# A nanobody interface on Rheinheimera pacifica TolA

The covered surface of TolA, a cell envelope integrity protein from Rheinheimera pacifica, combined the face of a helix with strands on either side. A 120-residue nanobody met it with both framework and CDR residues. All structures and effects on binding here are computed estimates, and none was measured.

Target sequence: MIELVFSLLLAAPELEKKYEYCYKPNRCQMVNAVVYNTVLIRNQIQKFKPVLPAGLTCMVNLKLSPDGGITSISALNCDPQYSAMIIKGIVSASPFEMIPEAYSHVYDINLTISH

Starting nanobody: QVQLVESGGGLVQPGGSLRLSCAASGFTPPKYNNSWVRQAPGEGFEWVSSINDDGKIKDGDSAKGRFTTSRDDAKNTLYLQMSNLQPEDTGVYYCATHYDGGGGGTAFSWGQGTQVTVSS

Structure prediction before any mutation:
Amino acid sequence: MIELVFSLLLAAPELEKKYEYCYKPNRCQMVNAVVYNTVLIRNQIQKFKPVLPAGLTCMVNLKLSPDGGITSISALNCDPQYSAMIIKGIVSASPFEMIPEAYSHVYDINLTISH
Amino acid sequence: QVQLVESGGGLVQPGGSLRLSCAASGFTPPKYNNSWVRQAPGEGFEWVSSINDDGKIKDGDSAKGRFTTSRDDAKNTLYLQMSNLQPEDTGVYYCATHYDGGGGGTAFSWGQGTQVTVSS
């Protein structure tokens, strides 16, 4: 099951479509839908990153709906004080832009958080 | 659940070289794609290169001819060998993993990365 899904993911024709992504004015690159959606999500989350103490490490899982809303979010092995702050930041960044052909590849997100 | 930690950054002079590492730990799917991205202050995340599960590499324009992406599956570690570094390569470098299974379809780090600074 997992190997078949990964094989279909890597060979899927819809991932051959290229998107123009500009990381700064006048500097753009052509990327596939998965990379495109991933950098959009990363840019959006970054805008709401809270200030965290040095040496903090924790894990957050979030799942998105096709419209980019958060359907679930949980923190793992985090001090509760910091987990609430981190979750608030990610919730504040929602909804996320979702590219339909990328959704099945990016909707389930694992973040490693450290400072 | 996959955890990613980048390392190997530092301060180098123009023309210098660095090798970045991205160590994956926790649950690691048997097949996965990896990407390197970077971010300079005030900019969005720039895609640098990707390597798919069968080892094929795709490079962005900034990487072509200067950077080499590789993966050691036995160590679950992705590498970016950078050469002929220039000031415009300065930034924080991050890796990402794309997979399907249990806890996610993608994994990446938020906030840490590894800093590369190219300055004379």

Numbering is sequential along each chain and follows no antibody scheme. Mutations always refer to the binder, and each trial was compared with the incumbent, the best design up to that point.

## CDR3 and its neighbouring loops

In trial 1, H98F in CDR3 was likely a large setback. Binder H98 had packed against target V34 and T38, whereas phenylalanine reached only V34. The polar imidazole may have suited the threonine better than a larger hydrocarbon ring did.

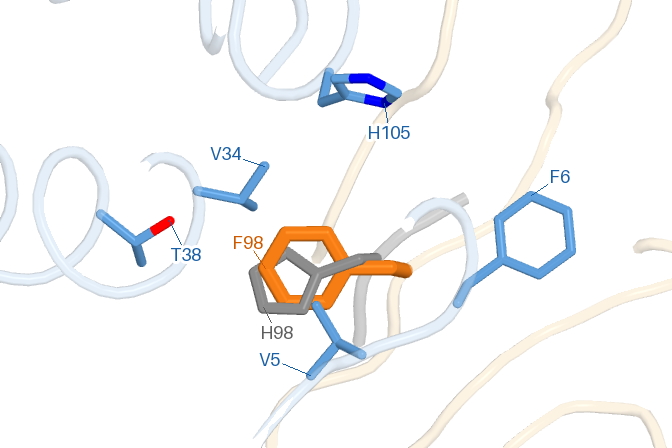
H98F near target V34, T38 and H105, with the old side chain gray, the new one orange and target residues blue. Here and below, any dashes link polar atoms that lie close in one sampled model; a bond that most other predictions lack is treated as absent in the text.

With G103L in place in trial 2, the binder was predicted to fall far behind the incumbent. This CDR3 glycine had made no consistent target contact, and the variant could not be placed reliably. Lost backbone freedom was a possible cause, though the contacts offered no explanation.

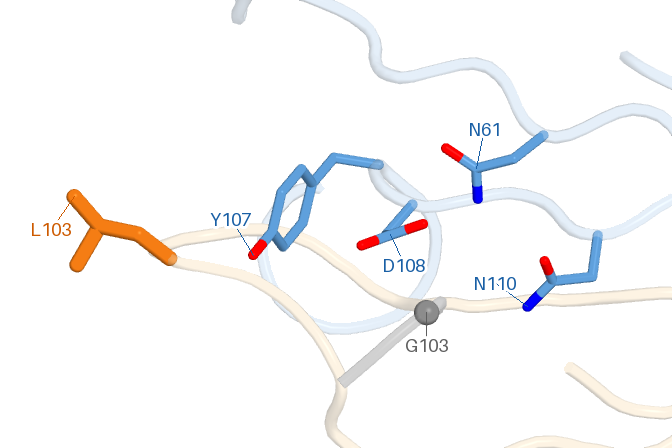
G103L laid onto the earlier pose, near target Y107, D108 and N110.

Taken on its own, G104R in trial 3 appeared to disfavor predicted binding strongly. Like the glycine, arginine only grazed target D108, forming no salt bridge. The binder shifted: its W110 gained packing on target R42, but contacts with target M59, L111 and T112 were lost.

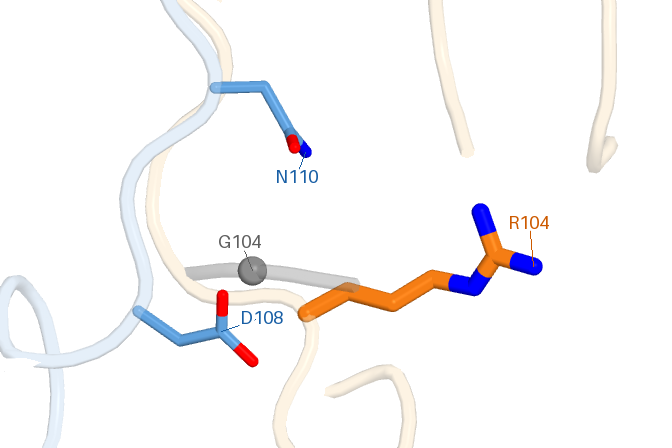
G104R beside target D108 and N110.

Trial 4 combined K31A and S35L in CDR1 with S109D in CDR3, and the predicted binding outlook was strongly negative. Binder K31 had packed on target F6, S35 had brushed target V35, and S109 had hydrogen-bonded to target R42 through the backbone. No dependable pose emerged, and the effect could not be assigned to one mutation.

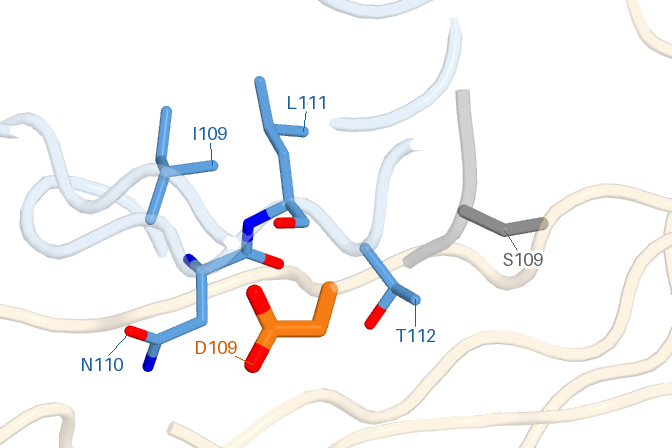
S109D laid onto the earlier pose, along target I109, N110, L111 and T112.

In trial 5, T106W in CDR3 was likely a major step back. The threonine had packed on target V106 and I109 and paired its backbone with target D108 and N110. Tryptophan instead lay against target H105 in a shifted pose, suggesting that it was too bulky for the original strand pairing.

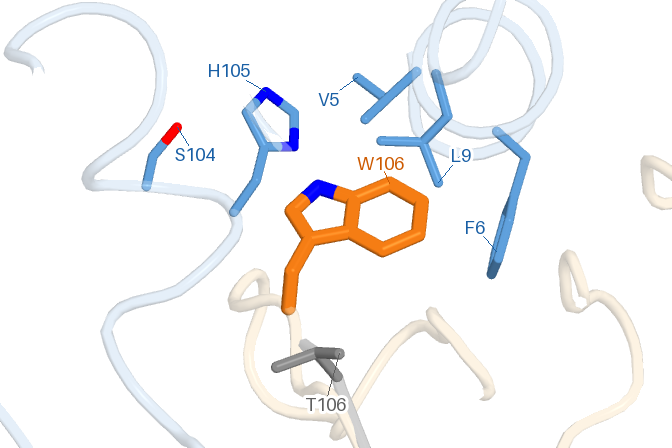
T106W near target F6, S104 and H105, with the old binder laid onto the new pose.

Carrying S50W in CDR2, the binder of trial 6 was expected to underperform the incumbent badly. Serine had only skimmed target V35, and tryptophan left the binding position uncertain. There may have been too little room for an indole ring.

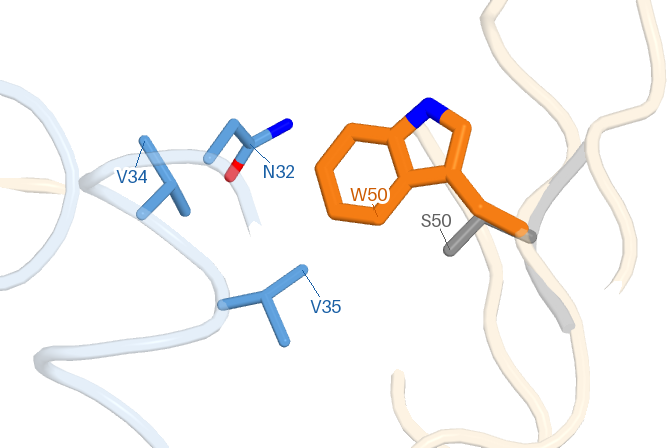
S50W laid onto the earlier pose, near target N32, V34 and V35.

By itself, G104L in trial 7 appeared to weigh heavily against binding in the prediction. The glycine's faint contact with target D108 gave way to an unresolved pose. Since arginine had also fared poorly, this position probably needed glycine's small size or flexibility.

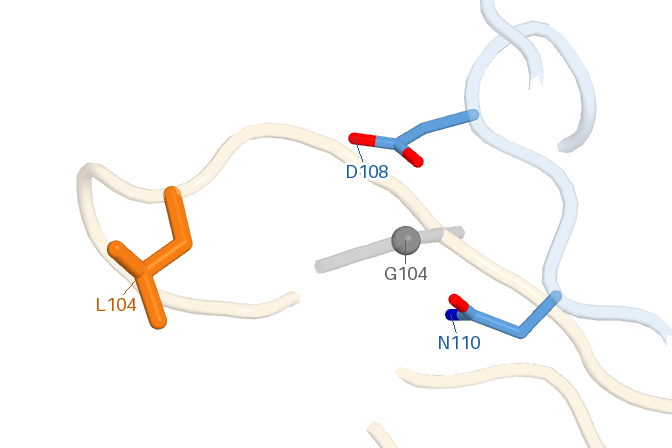
G104L laid onto the earlier pose, beside target D108 and N110.

## CDR3 between the target helix and strand

For F108R in trial 8, the computed binding outlook was very poor. This CDR3 phenylalanine had packed on target T38, R42, I109 and L111, with backbone bonds to target N110 and T112. Arginine gave no trustworthy pose, perhaps because it brought positive charge close to target R42.

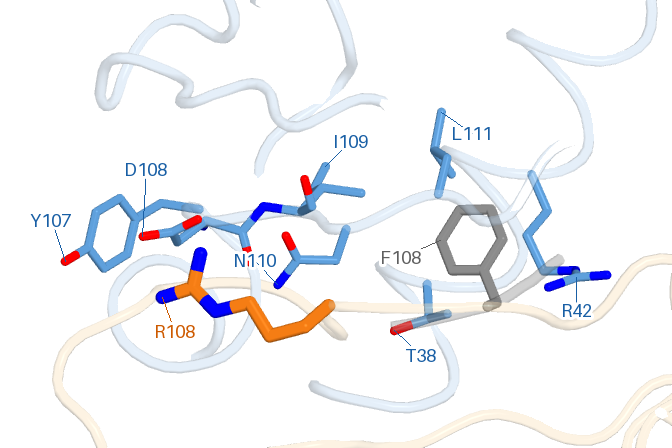
F108R laid onto the earlier pose, among target T38, R42, I109 and L111.

In trial 9, F108D was likely an improvement, and it became the incumbent. Aspartate gave up much of the ring's packing but formed a salt bridge with target R42 and stayed against target I109. The pose shifted, moving this residue's backbone bonds along the strand to target D108 and N110, while binder S109 gained a hydrogen bond to target N110. The contrast with arginine suggested that complementary charge mattered here.

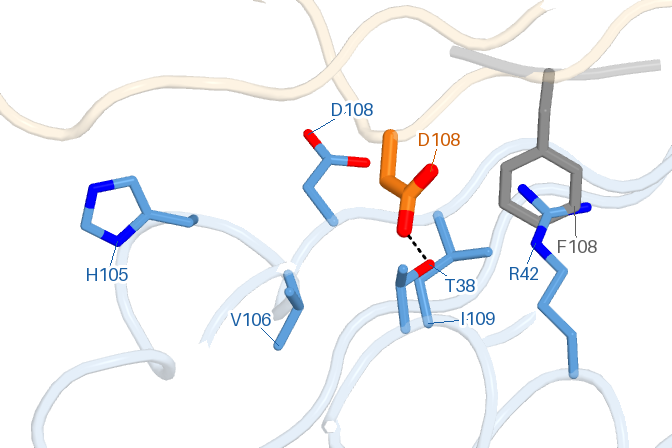
F108D near target T38, R42 and I109, with the old binder laid onto the new pose.

With S50I in CDR2 and Y99L and D100R in CDR3, the trial 10 binder was predicted to trail the new incumbent by far. Binder I50 packed on target L8, while L99 and R100 lost their predecessors' light contact with target H105, the arginine grazing target L9 instead. In the shifted pose, framework F45 lost hold of target V39 and N43, which may have been the main cost.

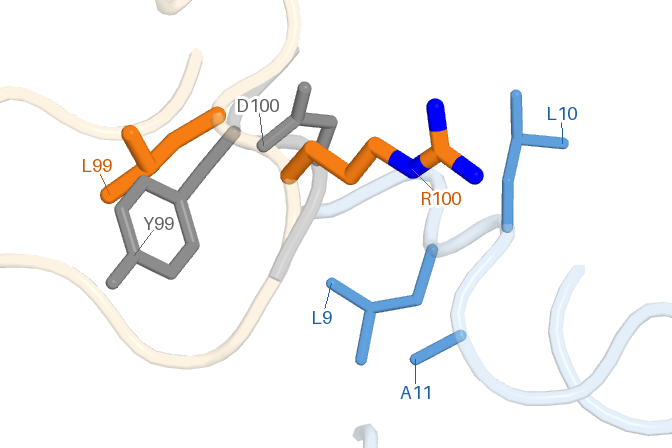
D100R and Y99L near target L9, L10 and A11, with the old binder laid onto the new pose.

Taken together, G103S, A107P and D108L in trial 11 appeared to harm predicted binding severely. Binder S103 stayed clear of the target, and P107 added packing on target N110 to that on target D108. Binder L108 kept the backbone pairing and packed on target T38 and V106, but lost the salt bridge to target R42. That loss was a plausible cause, although the other mutations could have contributed.

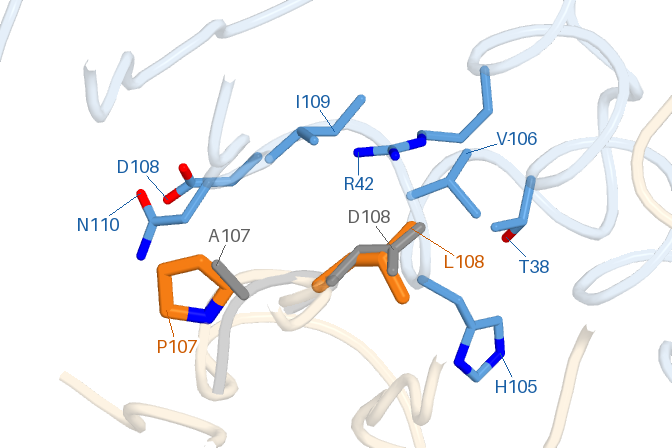
D108L and A107P near target T38, R42, V106, D108 and N110.

## CDR1, CDR2 and CDR3 around target L15 and H105

Trial 12 introduced N33F in CDR1, with a positive predicted binding outlook, and it was carried forward. The incumbent's asparagine had no lasting target contact, whereas phenylalanine packed on target L15 and V34. Covering these hydrophobic side chains probably explained the gain. Binder W110 also picked up contacts with target T38 and V39.

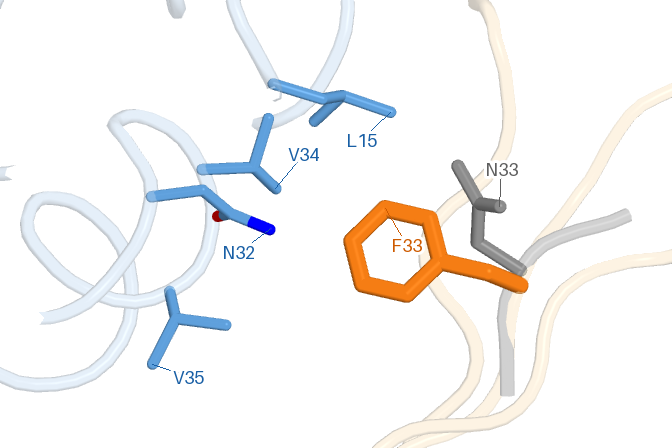
N33F beside target L15, V34 and V35.

In trial 13, N52F in CDR2 with D100P and A107G in CDR3 was likely a step forward, and all three entered the incumbent. Binder F52 reached target L15, which asparagine had not, and P100 preserved packing on target H105. Binder G107 gave up alanine's packing on target H105 and Y107 and its backbone bond to target D108. Meanwhile, binder G101 and G102 gained backbone hydrogen bonds to target Y107, and G102 also to target D108. Added hydrophobic cover and a rearranged loop may both have helped, but no mutation was isolated.

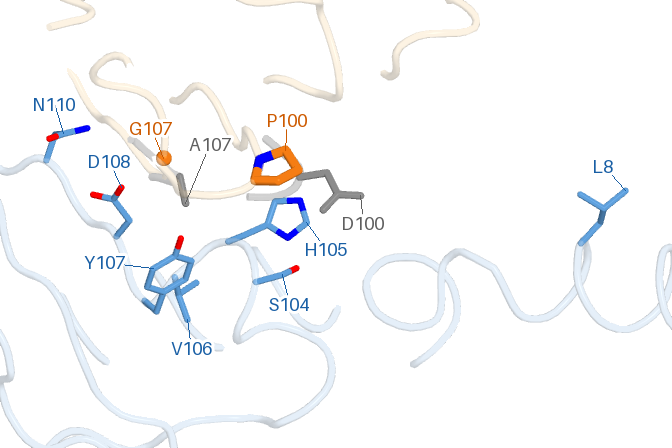
A107G and D100P near target H105, Y107, D108 and N110.

With F33P, H98G and D108L in place, the trial 14 binder was modelled as much weaker than the incumbent. Proline lost the ring's packing on target L15, V34 and V35, glycine only brushed target V34 and H105, and leucine again removed the bridge to target R42. The pose moved and binder F52 left target L15. Several supports went at once, so none could be singled out.

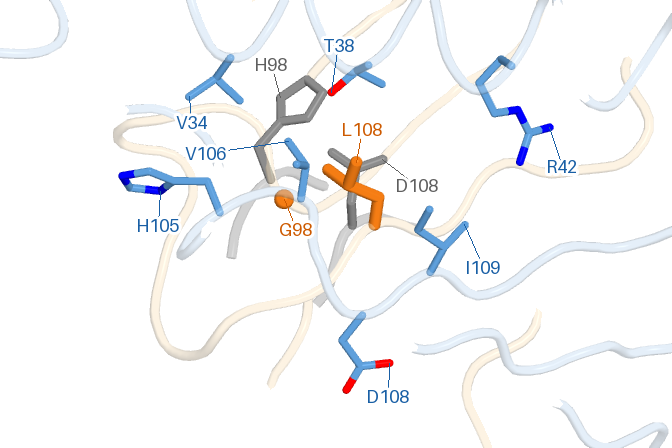
D108L and H98G near target V34, T38, R42 and V106.

As a group, Y32L, S50A and G101D in trial 15 appeared to disfavor predicted binding. In CDR1, binder L32 packed on target L15 and H105 but lacked tyrosine's hydrogen bond to target E14. Binder A50 lost serine's faint contact with target V35, and D101 lost glycine's backbone bonds to target S104 and Y107. New backbone bonds from neighbouring CDR3 residues apparently did not compensate.

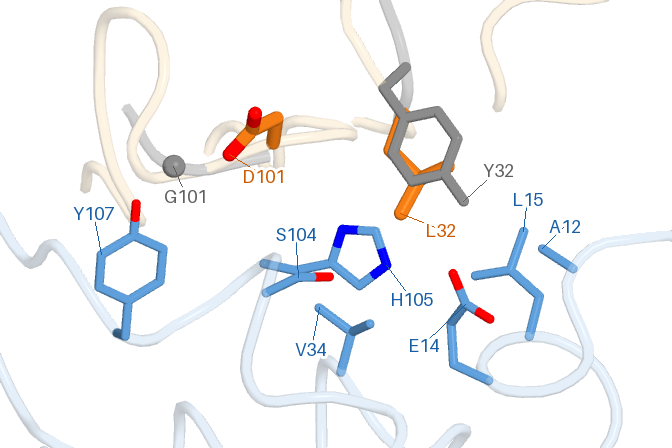
Y32L and G101D near target E14, L15, S104, H105 and Y107.

## CDR3 along target Y107 to N110

For S109T in trial 16, the predicted binding outlook was neutral, and serine was retained. Threonine kept the hydrogen bond to target N110 and added packing on it, while binder G102 lost its backbone bond to target D108. Either small hydroxyl side chain seemed adequate.

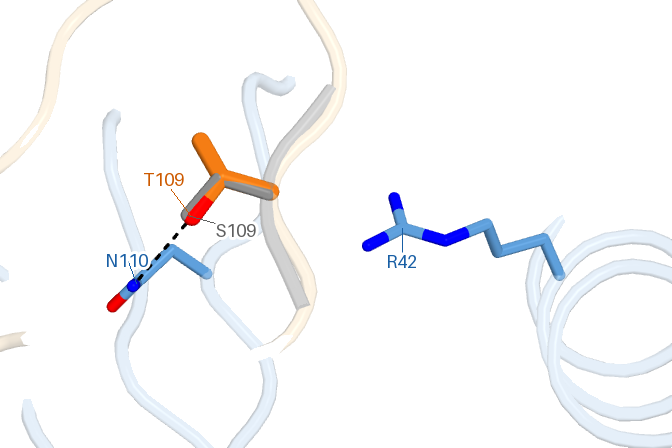
S109T near target R42 and N110.

In trial 17, G101L, G105F and D108T together were likely a setback. Binder L101 traded backbone bonds to target S104 and Y107 for packing on target D108, and F105 packed on target S104 and Y107 where glycine had only skimmed target N110. Binder T108 kept the strand pairing and bonded to the backbone of target H105, but lost its hold on target T38 and R42. The added packing seemingly could not replace the lost polar contacts.

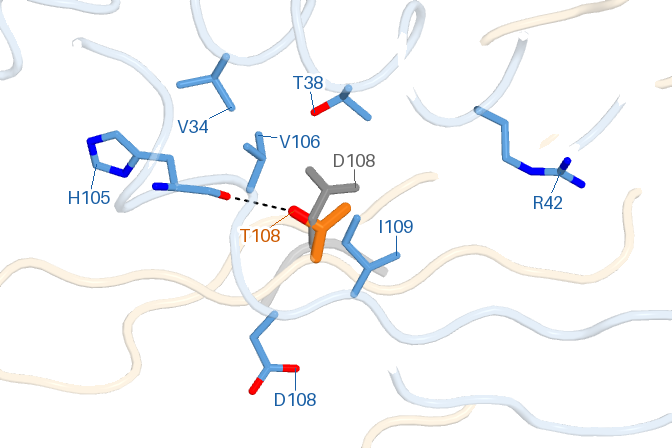
D108T near target T38, R42, H105 and D108.

## The whole interface

The best design came from trial 13 and carried N33F, N52F, D100P, A107G and F108D. It was predicted to bind far better than the start, with a confidently modelled interface.

Final nanobody: QVQLVESGGGLVQPGGSLRLSCAASGFTPPKYFNSWVRQAPGEGFEWVSSIFDDGKIKDGDSAKGRFTTSRDDAKNTLYLQMSNLQPEDTGVYYCATHYPGGGGGTGDSWGQGTQVTVSS

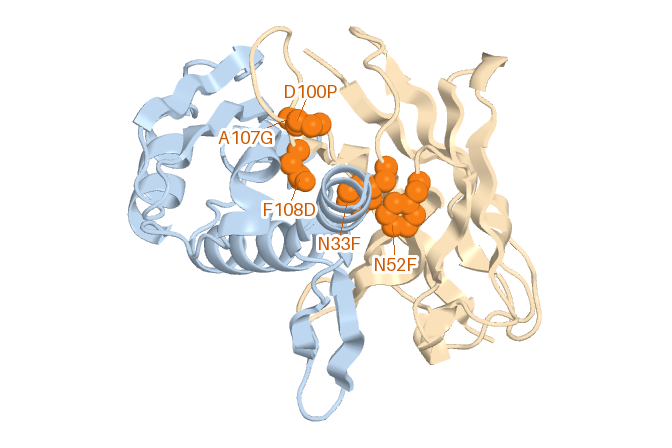
The whole final complex, with the target pale blue, the binder pale orange and side chains that differ from the start as orange spheres.

The predictions favored an acidic residue at binder position 108, facing target R42 and T38 while its backbone paired with target D108 and N110. They also favored aromatic cover for the hydrophobic patch at target L15, V34 and V35, supplied by binder F33 and, with less direct evidence, F52. Histidine was preferred to phenylalanine at binder 98, serine or threonine suited binder 109, and binder Y32 offered a hydroxyl to target E14.

The framework, never mutated, carried much of the remaining interface. Binder F45, W47 and W110 lay against the target helix spanning V35 to Q46, while binder E43, G44 and E46 held target Y23 and K24.

The predictions argued against positive charge at binder 108, tryptophan at binder 50 or 106, and large side chains at binder 103 or 104. They favored leaving CDR3 rich in glycine, probably so that its backbone could bond to target S104, Y107 and D108.